Target, a RiboL-PSP-HEPN domain-containing protein from Bacillaceae (possibly a single domain of it): MKRRITFSGENKSLEDIVNFYNLCKSALLKYKENIKKGLEIPEEFIGFTPEELDQHFKDKIEELENLICLDLLAAVEAKLRMDYLTRVYNRKKDHLSRIFRHIYKEKAERASLDEDILESWKEQYPQAKKYISDYKGALQLRHWLAHGRYWTPKLGKKYDLLTVYTICKNLVDYLQI

Starting design, a 63-residue minibinder: MLSVAEQREAAKSANKQELERMLNSALRQLRAAFAAGVPESEIAEIEGLIEDLVRRIKERSRQ

This is the structural model for those sequences.
Amino acid sequence: MKRRITFSGENKSLEDIVNFYNLCKSALLKYKENIKKGLEIPEEFIGFTPEELDQHFKDKIEELENLICLDLLAAVEAKLRMDYLTRVYNRKKDHLSRIFRHIYKEKAERASLDEDILESWKEQYPQAKKYISDYKGALQLRHWLAHGRYWTPKLGKKYDLLTVYTICKNLVDYLQI
Amino acid sequence: MLSVAEQREAAKSANKQELERMLNSALRQLRAAFAAGVPESEIAEIEGLIEDLVRRIKERSRQ
């Protein structure tokens, strides 16, 4: 007998992730400002010029933004997988949910995000094609970031935090997941 | 592309890997049929094929 997954309730909203980013960025910038004022300079920053300090914290904020991008992309995957399972468990009657039940019979929770879930959405809702394609493009960034950035990626566009957030938000809002 | 009946016949002698490929093909067929708005009787034929393929995959997995 196949066990149903119980949802943890620990998956983050996109807004929770952005709020955490804003808090962390503010803390980093305040720390930099305190160092510039000469307030108890940590040993590792002794001798830094203001320009070196600015560059150091710019680099740290960029690293934070990469981590937030990963978290946003993972949060969207969780929403897609939870929607898939919810449609199966509640036996919704729409075409997408009928397709998902057939996938579930063999693959269960191991359904492919790309080939099973996203392709089914794209074919049943052709107007969603742009949003799905944008998200799949951003997943190439996720793969690069998650595996240590050791190769030069062939990304068709620049994926900064605002772009990744917009892609994720637009998809979640359009699919109502 | 093979008809649903031809696919059912081919499934009788297929190994697990062939059945898994046939299942993915049948799932694509189902998606396309829904998108094309074909009659429910044609949808049901494809759904029946998918159920047959899933059953056969499970049978092969016991061996």

The site was a helical surface of the target, formed by H95, R98, I99, H102, I103 and K105 to K107, together with E115, D116, E119, S120, E123 and Q124. The binder met it with helix 2 (positions 20 to 34 at the interface) and helix 3 (positions 40 to 54). Throughout, residues numbered 95 or higher belong to the target, and lower numbers to the binder.

All structures and binding effects described here were computed, not measured. Each variant was made from the incumbent, the best design up to that point, and compared with it.

## Variant 1: V54A

V54, on binder helix 3, packed against the target's K105. Shortening it to alanine was predicted to diminish binding, and the starting design remained the incumbent. The variant had no reliable bound structure, so the cause could not be traced to particular contacts.

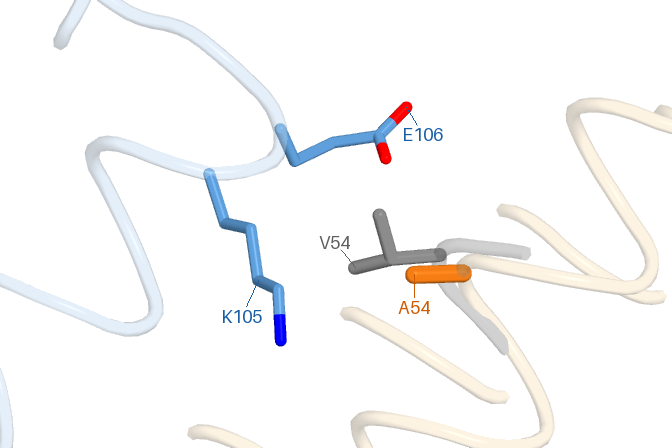
V54A beside target K105 and E106, with the old side chain gray, the new one orange and target residues blue, as in all close-ups. The close-ups each come from a single predicted structure, whose polar contacts are dashed; a bond that most other predictions lack is treated as absent in the text.

## Variant 2: L23F

On helix 2, L23 rested against the target's E106. With phenylalanine there, predicted affinity increased greatly, and L23F was carried forward. F23 reached K107 as well as E106, although binder L27 lost contact with H102. The broad ring probably covered more of the nonpolar stems of these two charged side chains.

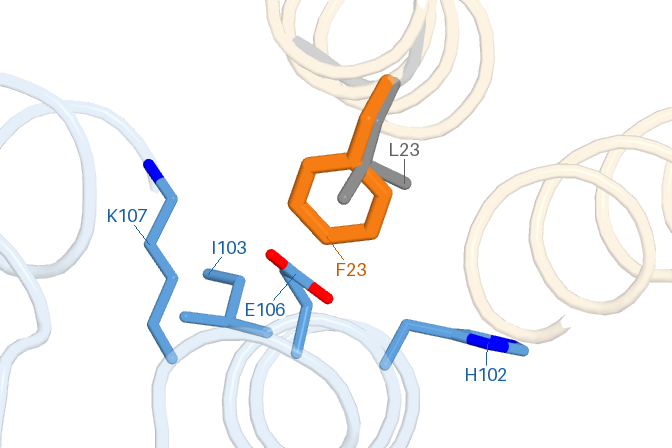
L23F with target H102, I103, E106 and K107.

## Variant 3: F34L

F34, farther along helix 2, lay against the target's H95, R98 and I99. The leucine variant was predicted to bind more tightly and became the incumbent. L34 kept H95 and I99 but no longer touched R98. A smaller hydrophobic side chain may have fitted this spot more comfortably, though the contacts alone did not explain the gain.

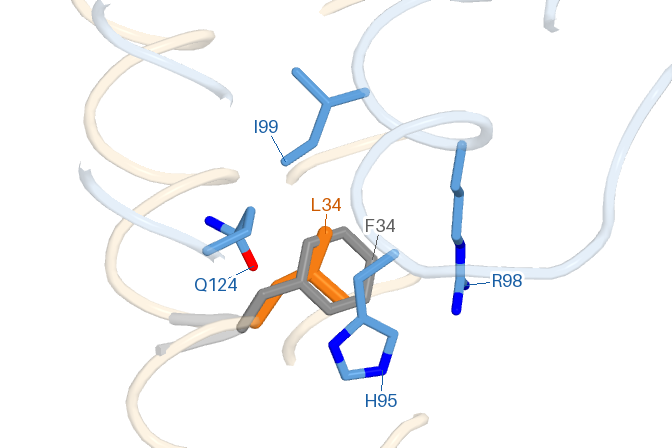
F34L with target H95, R98, I99 and Q124.

## Variant 4: L27I

In the incumbent, L27 of helix 2 packed only against the target's I103. Isoleucine was predicted to boost binding, so it joined F23 and L34. I27 regained the contact with H102, and binder R31 acquired hydrogen bonds to S120 and the backbone of E115. Branching nearer the backbone may have let the helix settle more closely onto the site.

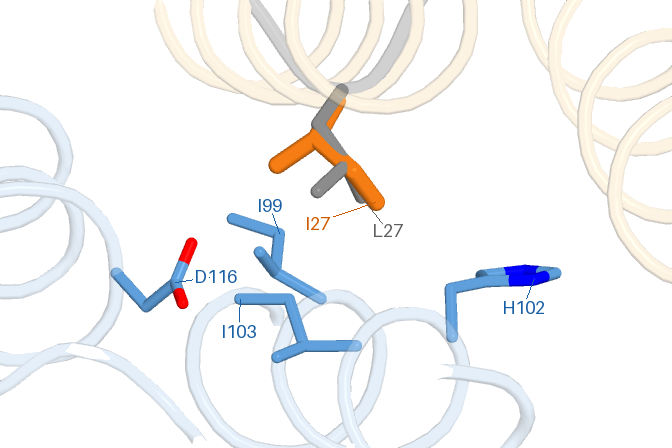
L27I with target I99, H102, I103 and D116.

## Variant 5: E47I

E47, on helix 3, formed a salt bridge with the target's R98 and both hydrogen-bonded to and packed against H102. Isoleucine decreased predicted affinity sharply and was discarded. No dependable pose emerged. A hydrocarbon side chain can make neither polar interaction, which was the likely cost.

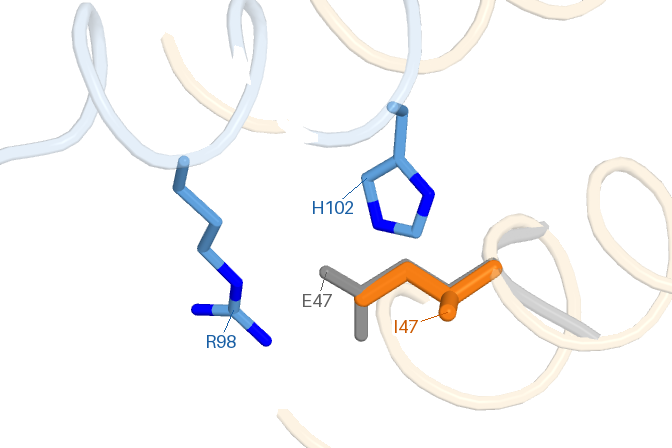
E47I laid onto the incumbent's pose, with target R98 and H102.

## Variant 6: A35I

A35, on helix 2, only grazed the target's E123 and Q124. The isoleucine variant was predicted to bind more weakly and was not kept. I35 did pack against both residues, but covering polar groups without offering them hydrogen bonds may have cost more than the packing returned.

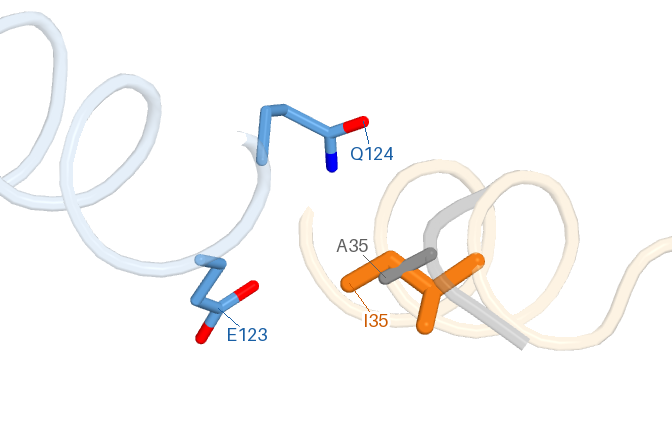
A35I with target E123 and Q124.

## Variant 7: F23R

The ring of binder F23 lay across the target's E106 and K107. Arginine was predicted to diminish binding greatly, and F23 stayed. R23 packed against E106 alone and formed no salt bridge with it. Elsewhere, the N24 hydrogen bond to K107 disappeared, as did the packing of R31 on E119 and V54 on K105. A flexible cation was probably a poor replacement for a ring next to the positively charged K107.

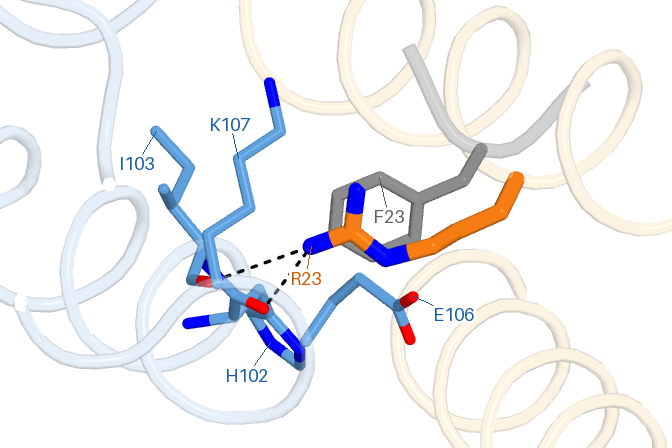
F23R with target H102, I103, E106 and K107.

## Variant 8: A32R

A32, on helix 2, had only marginal contact with the target's E123. Arginine left predicted affinity essentially unchanged, and the incumbent stood. R32 also just brushed E123, suggesting that this position was too peripheral for an opposite charge to help.

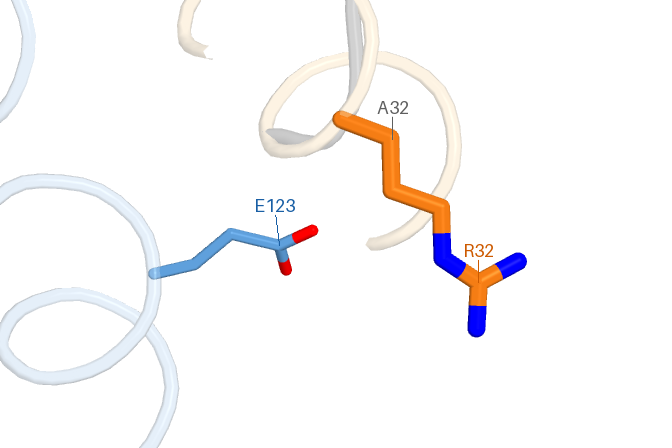
A32R with target E123.

## Variant 9: F23L

This substitution restored the starting leucine in place of binder F23, which contacted the target's E106 and K107. Predicted affinity decreased, and phenylalanine was retained. L23 reached only E106, while I27 lost H102 and R31 lost its hydrogen bond to S120. The ring thus appeared to matter in this background too, perhaps by steadying the rest of helix 2.

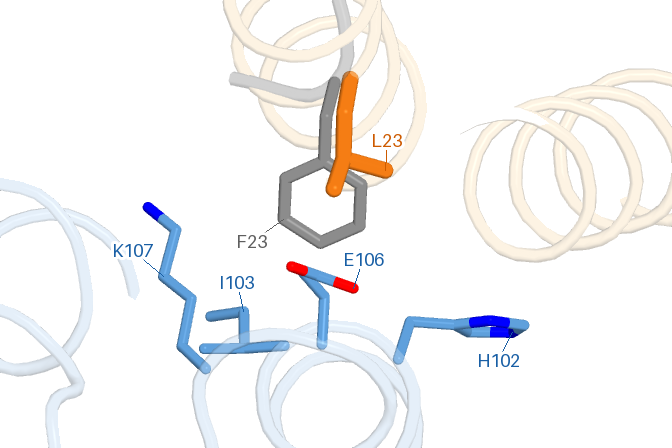
F23L with target H102, I103, E106 and K107.

## Variant 10: E47Q

Glutamine replaced binder E47, the partner of the target's R98 and H102. The variant was predicted to bind far more weakly and was set aside. Its placement on the target was uncertain. Because glutamine preserves glutamate's size and can still hydrogen-bond, the result pointed to the negative charge as the important feature.

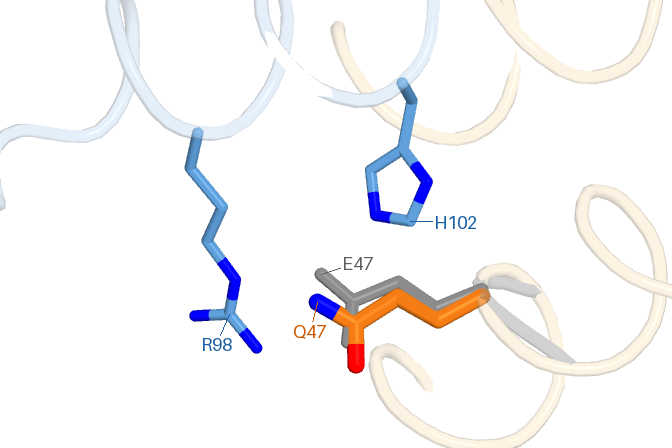
E47Q laid onto the incumbent's pose, with target R98 and H102.

## Variant 11: V54G

Glycine removed the side chain of binder V54, which leaned on the target's K105. Predicted binding was about the same, and valine stayed. G54 made only slight contact with E106, and binder E20 no longer sat close to that like-charged residue. Less repulsion may have offset the lost packing. The contacts did not explain why glycine was tolerated when alanine, tested in the starting design, was not.

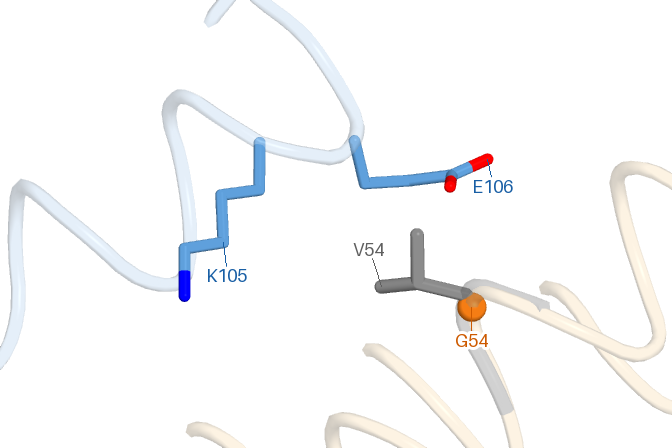
V54G with target K105 and E106.

## Variant 12: L34R

Binder L34 packed against the target's H95 and I99. With arginine, predicted affinity decreased steeply, so leucine was kept. The complex could not be modelled with confidence. Plausibly, the positive charge suited neither the hydrophobic I99 nor the nearby R98.

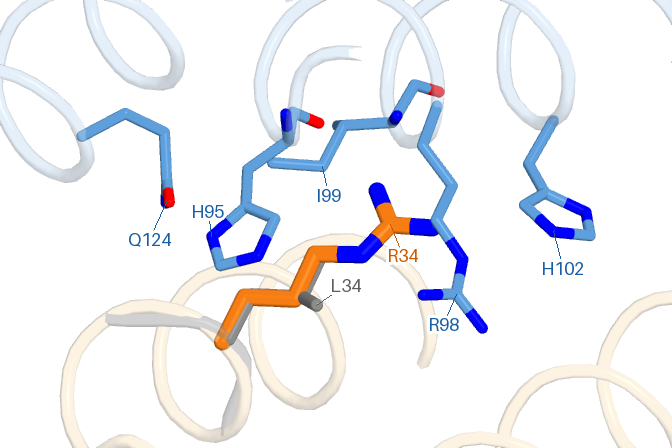
L34R laid onto the incumbent's pose, with target H95, R98, I99, H102 and Q124.

## Variant 13: N24W

N24, on helix 2, hydrogen-bonded to the target's K107. Tryptophan was predicted to diminish binding severely and was dropped. W24 packed against D116 instead, and neighbouring F23 lost K107 too. The bulky ring seemed to disrupt both contacts with that lysine while putting a largely nonpolar surface against an acid.

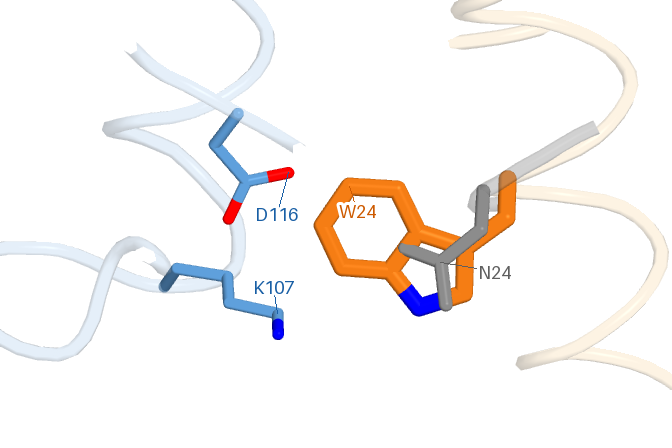
N24W with target K107 and D116.

## Variant 14: I50N

I50, on helix 3, sat against the target's H102. The asparagine variant was predicted to bind much more weakly, leaving the incumbent in place. It yielded no trustworthy pose. A small polar side chain probably could not replace the hydrophobic cover for the histidine ring, and it may also have destabilized the helix.

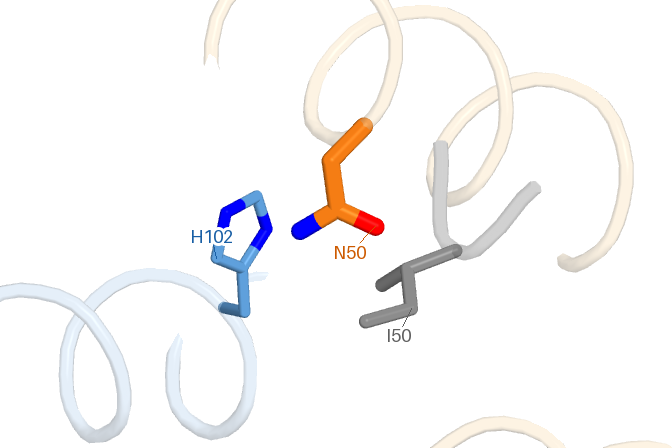
I50N laid onto the incumbent's pose, with target H102.

## Variant 15: E51D

E51, on helix 3, formed a salt bridge with the target's K105. Aspartate made no appreciable difference to predicted affinity and was not adopted. D51 kept the bridge, presumably because the flexible lysine could accommodate a shorter acid.

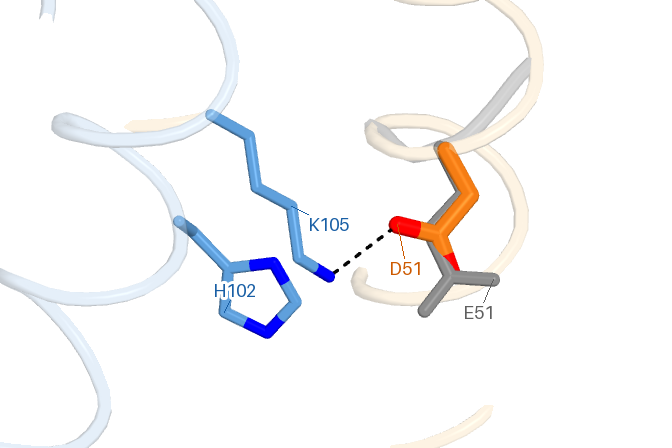
E51D with target H102 and K105.

## Variant 16: R31E

R31, on helix 2, packed against the target's I99, E119, S120 and E123 and formed a salt bridge with E123. It also hydrogen-bonded to S120, to the backbone of E115 and, through its own backbone, to Q124. Reversing the charge brought a large decrease in predicted affinity, and arginine was retained. E31 kept several contacts, and V54 gained one with E106, but the links to E115 and E119 were lost. The salt bridge became a close approach of like charges, the probable main penalty in this acidic patch.

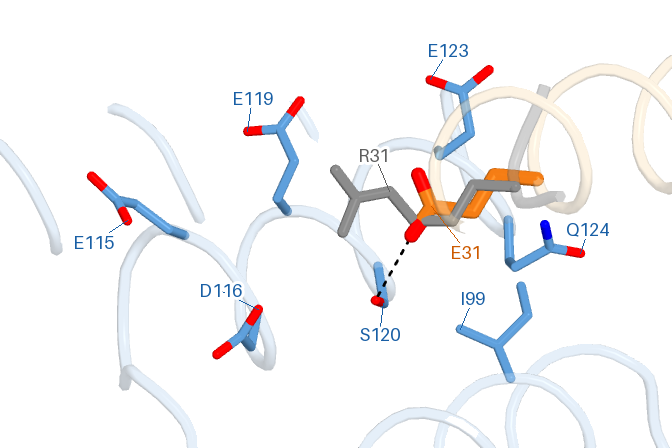
R31E with target I99, E115, D116, E119, S120, E123 and Q124.

## Variant 17: E47M

Methionine took the place of binder E47, which engaged the target's R98 and H102. It was predicted to diminish binding greatly and was rejected. Again no convincing bound structure was obtained. Like isoleucine and glutamine, methionine lacks a carboxylate, and a long, flexible side chain apparently could not compensate.

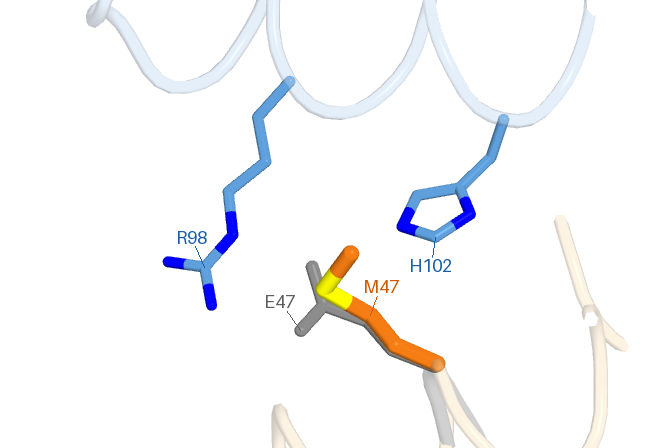
E47M laid onto the incumbent's pose, with target R98 and H102.

## The resulting design

The best design overall was variant 4: MLSVAEQREAAKSANKQELERMFNSAIRQLRAALAAGVPESEIAEIEGLIEDLVRRIKERSRQ

It carried L23F, F34L and L27I, all on helix 2, and was predicted to bind far more tightly than the starting design, with a confidently modelled interface.

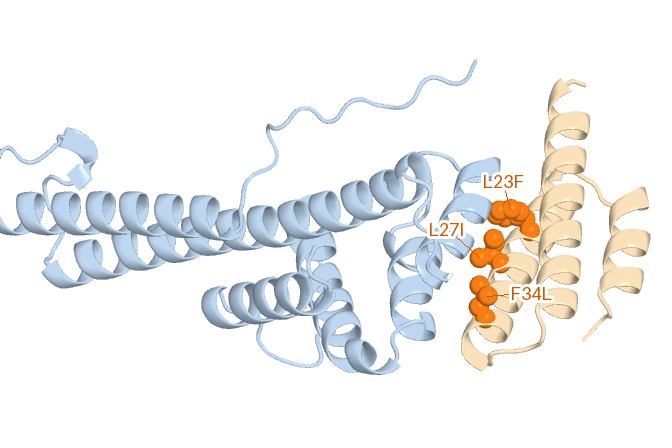
The whole final complex, with the target pale blue, the binder pale orange and side chains that differ from the start as orange spheres.

## What this target wants

The predictions favored hydrophobic side chains of the right shape along binder helix 2. Position 23 did best with an aromatic ring spanning the target's E106 and K107. Isoleucine was preferred to leucine at 27, against H102 and I103, and leucine to phenylalanine at 34, against H95 and I99. On helix 3, the hydrophobic I50 was favored against H102. L30 also packed on I99 and H102 but was never varied.

Around this core, the predictions favored complementary polar groups: arginine at 31 for the acidic patch around E123, glutamate at 47 for R98 and H102, and asparagine at 24 for K107. Either acid served at 51, opposite K105. Position 32 tolerated arginine without benefit, and the evidence at 54 was mixed.

The predictions argued against neutralizing 47, reversing the charge at 31, placing arginine at 23 or 34, or putting a small polar residue at 50. They also disfavored added hydrophobic bulk at 24 and 35, where new packing against polar target residues came with weaker predicted binding.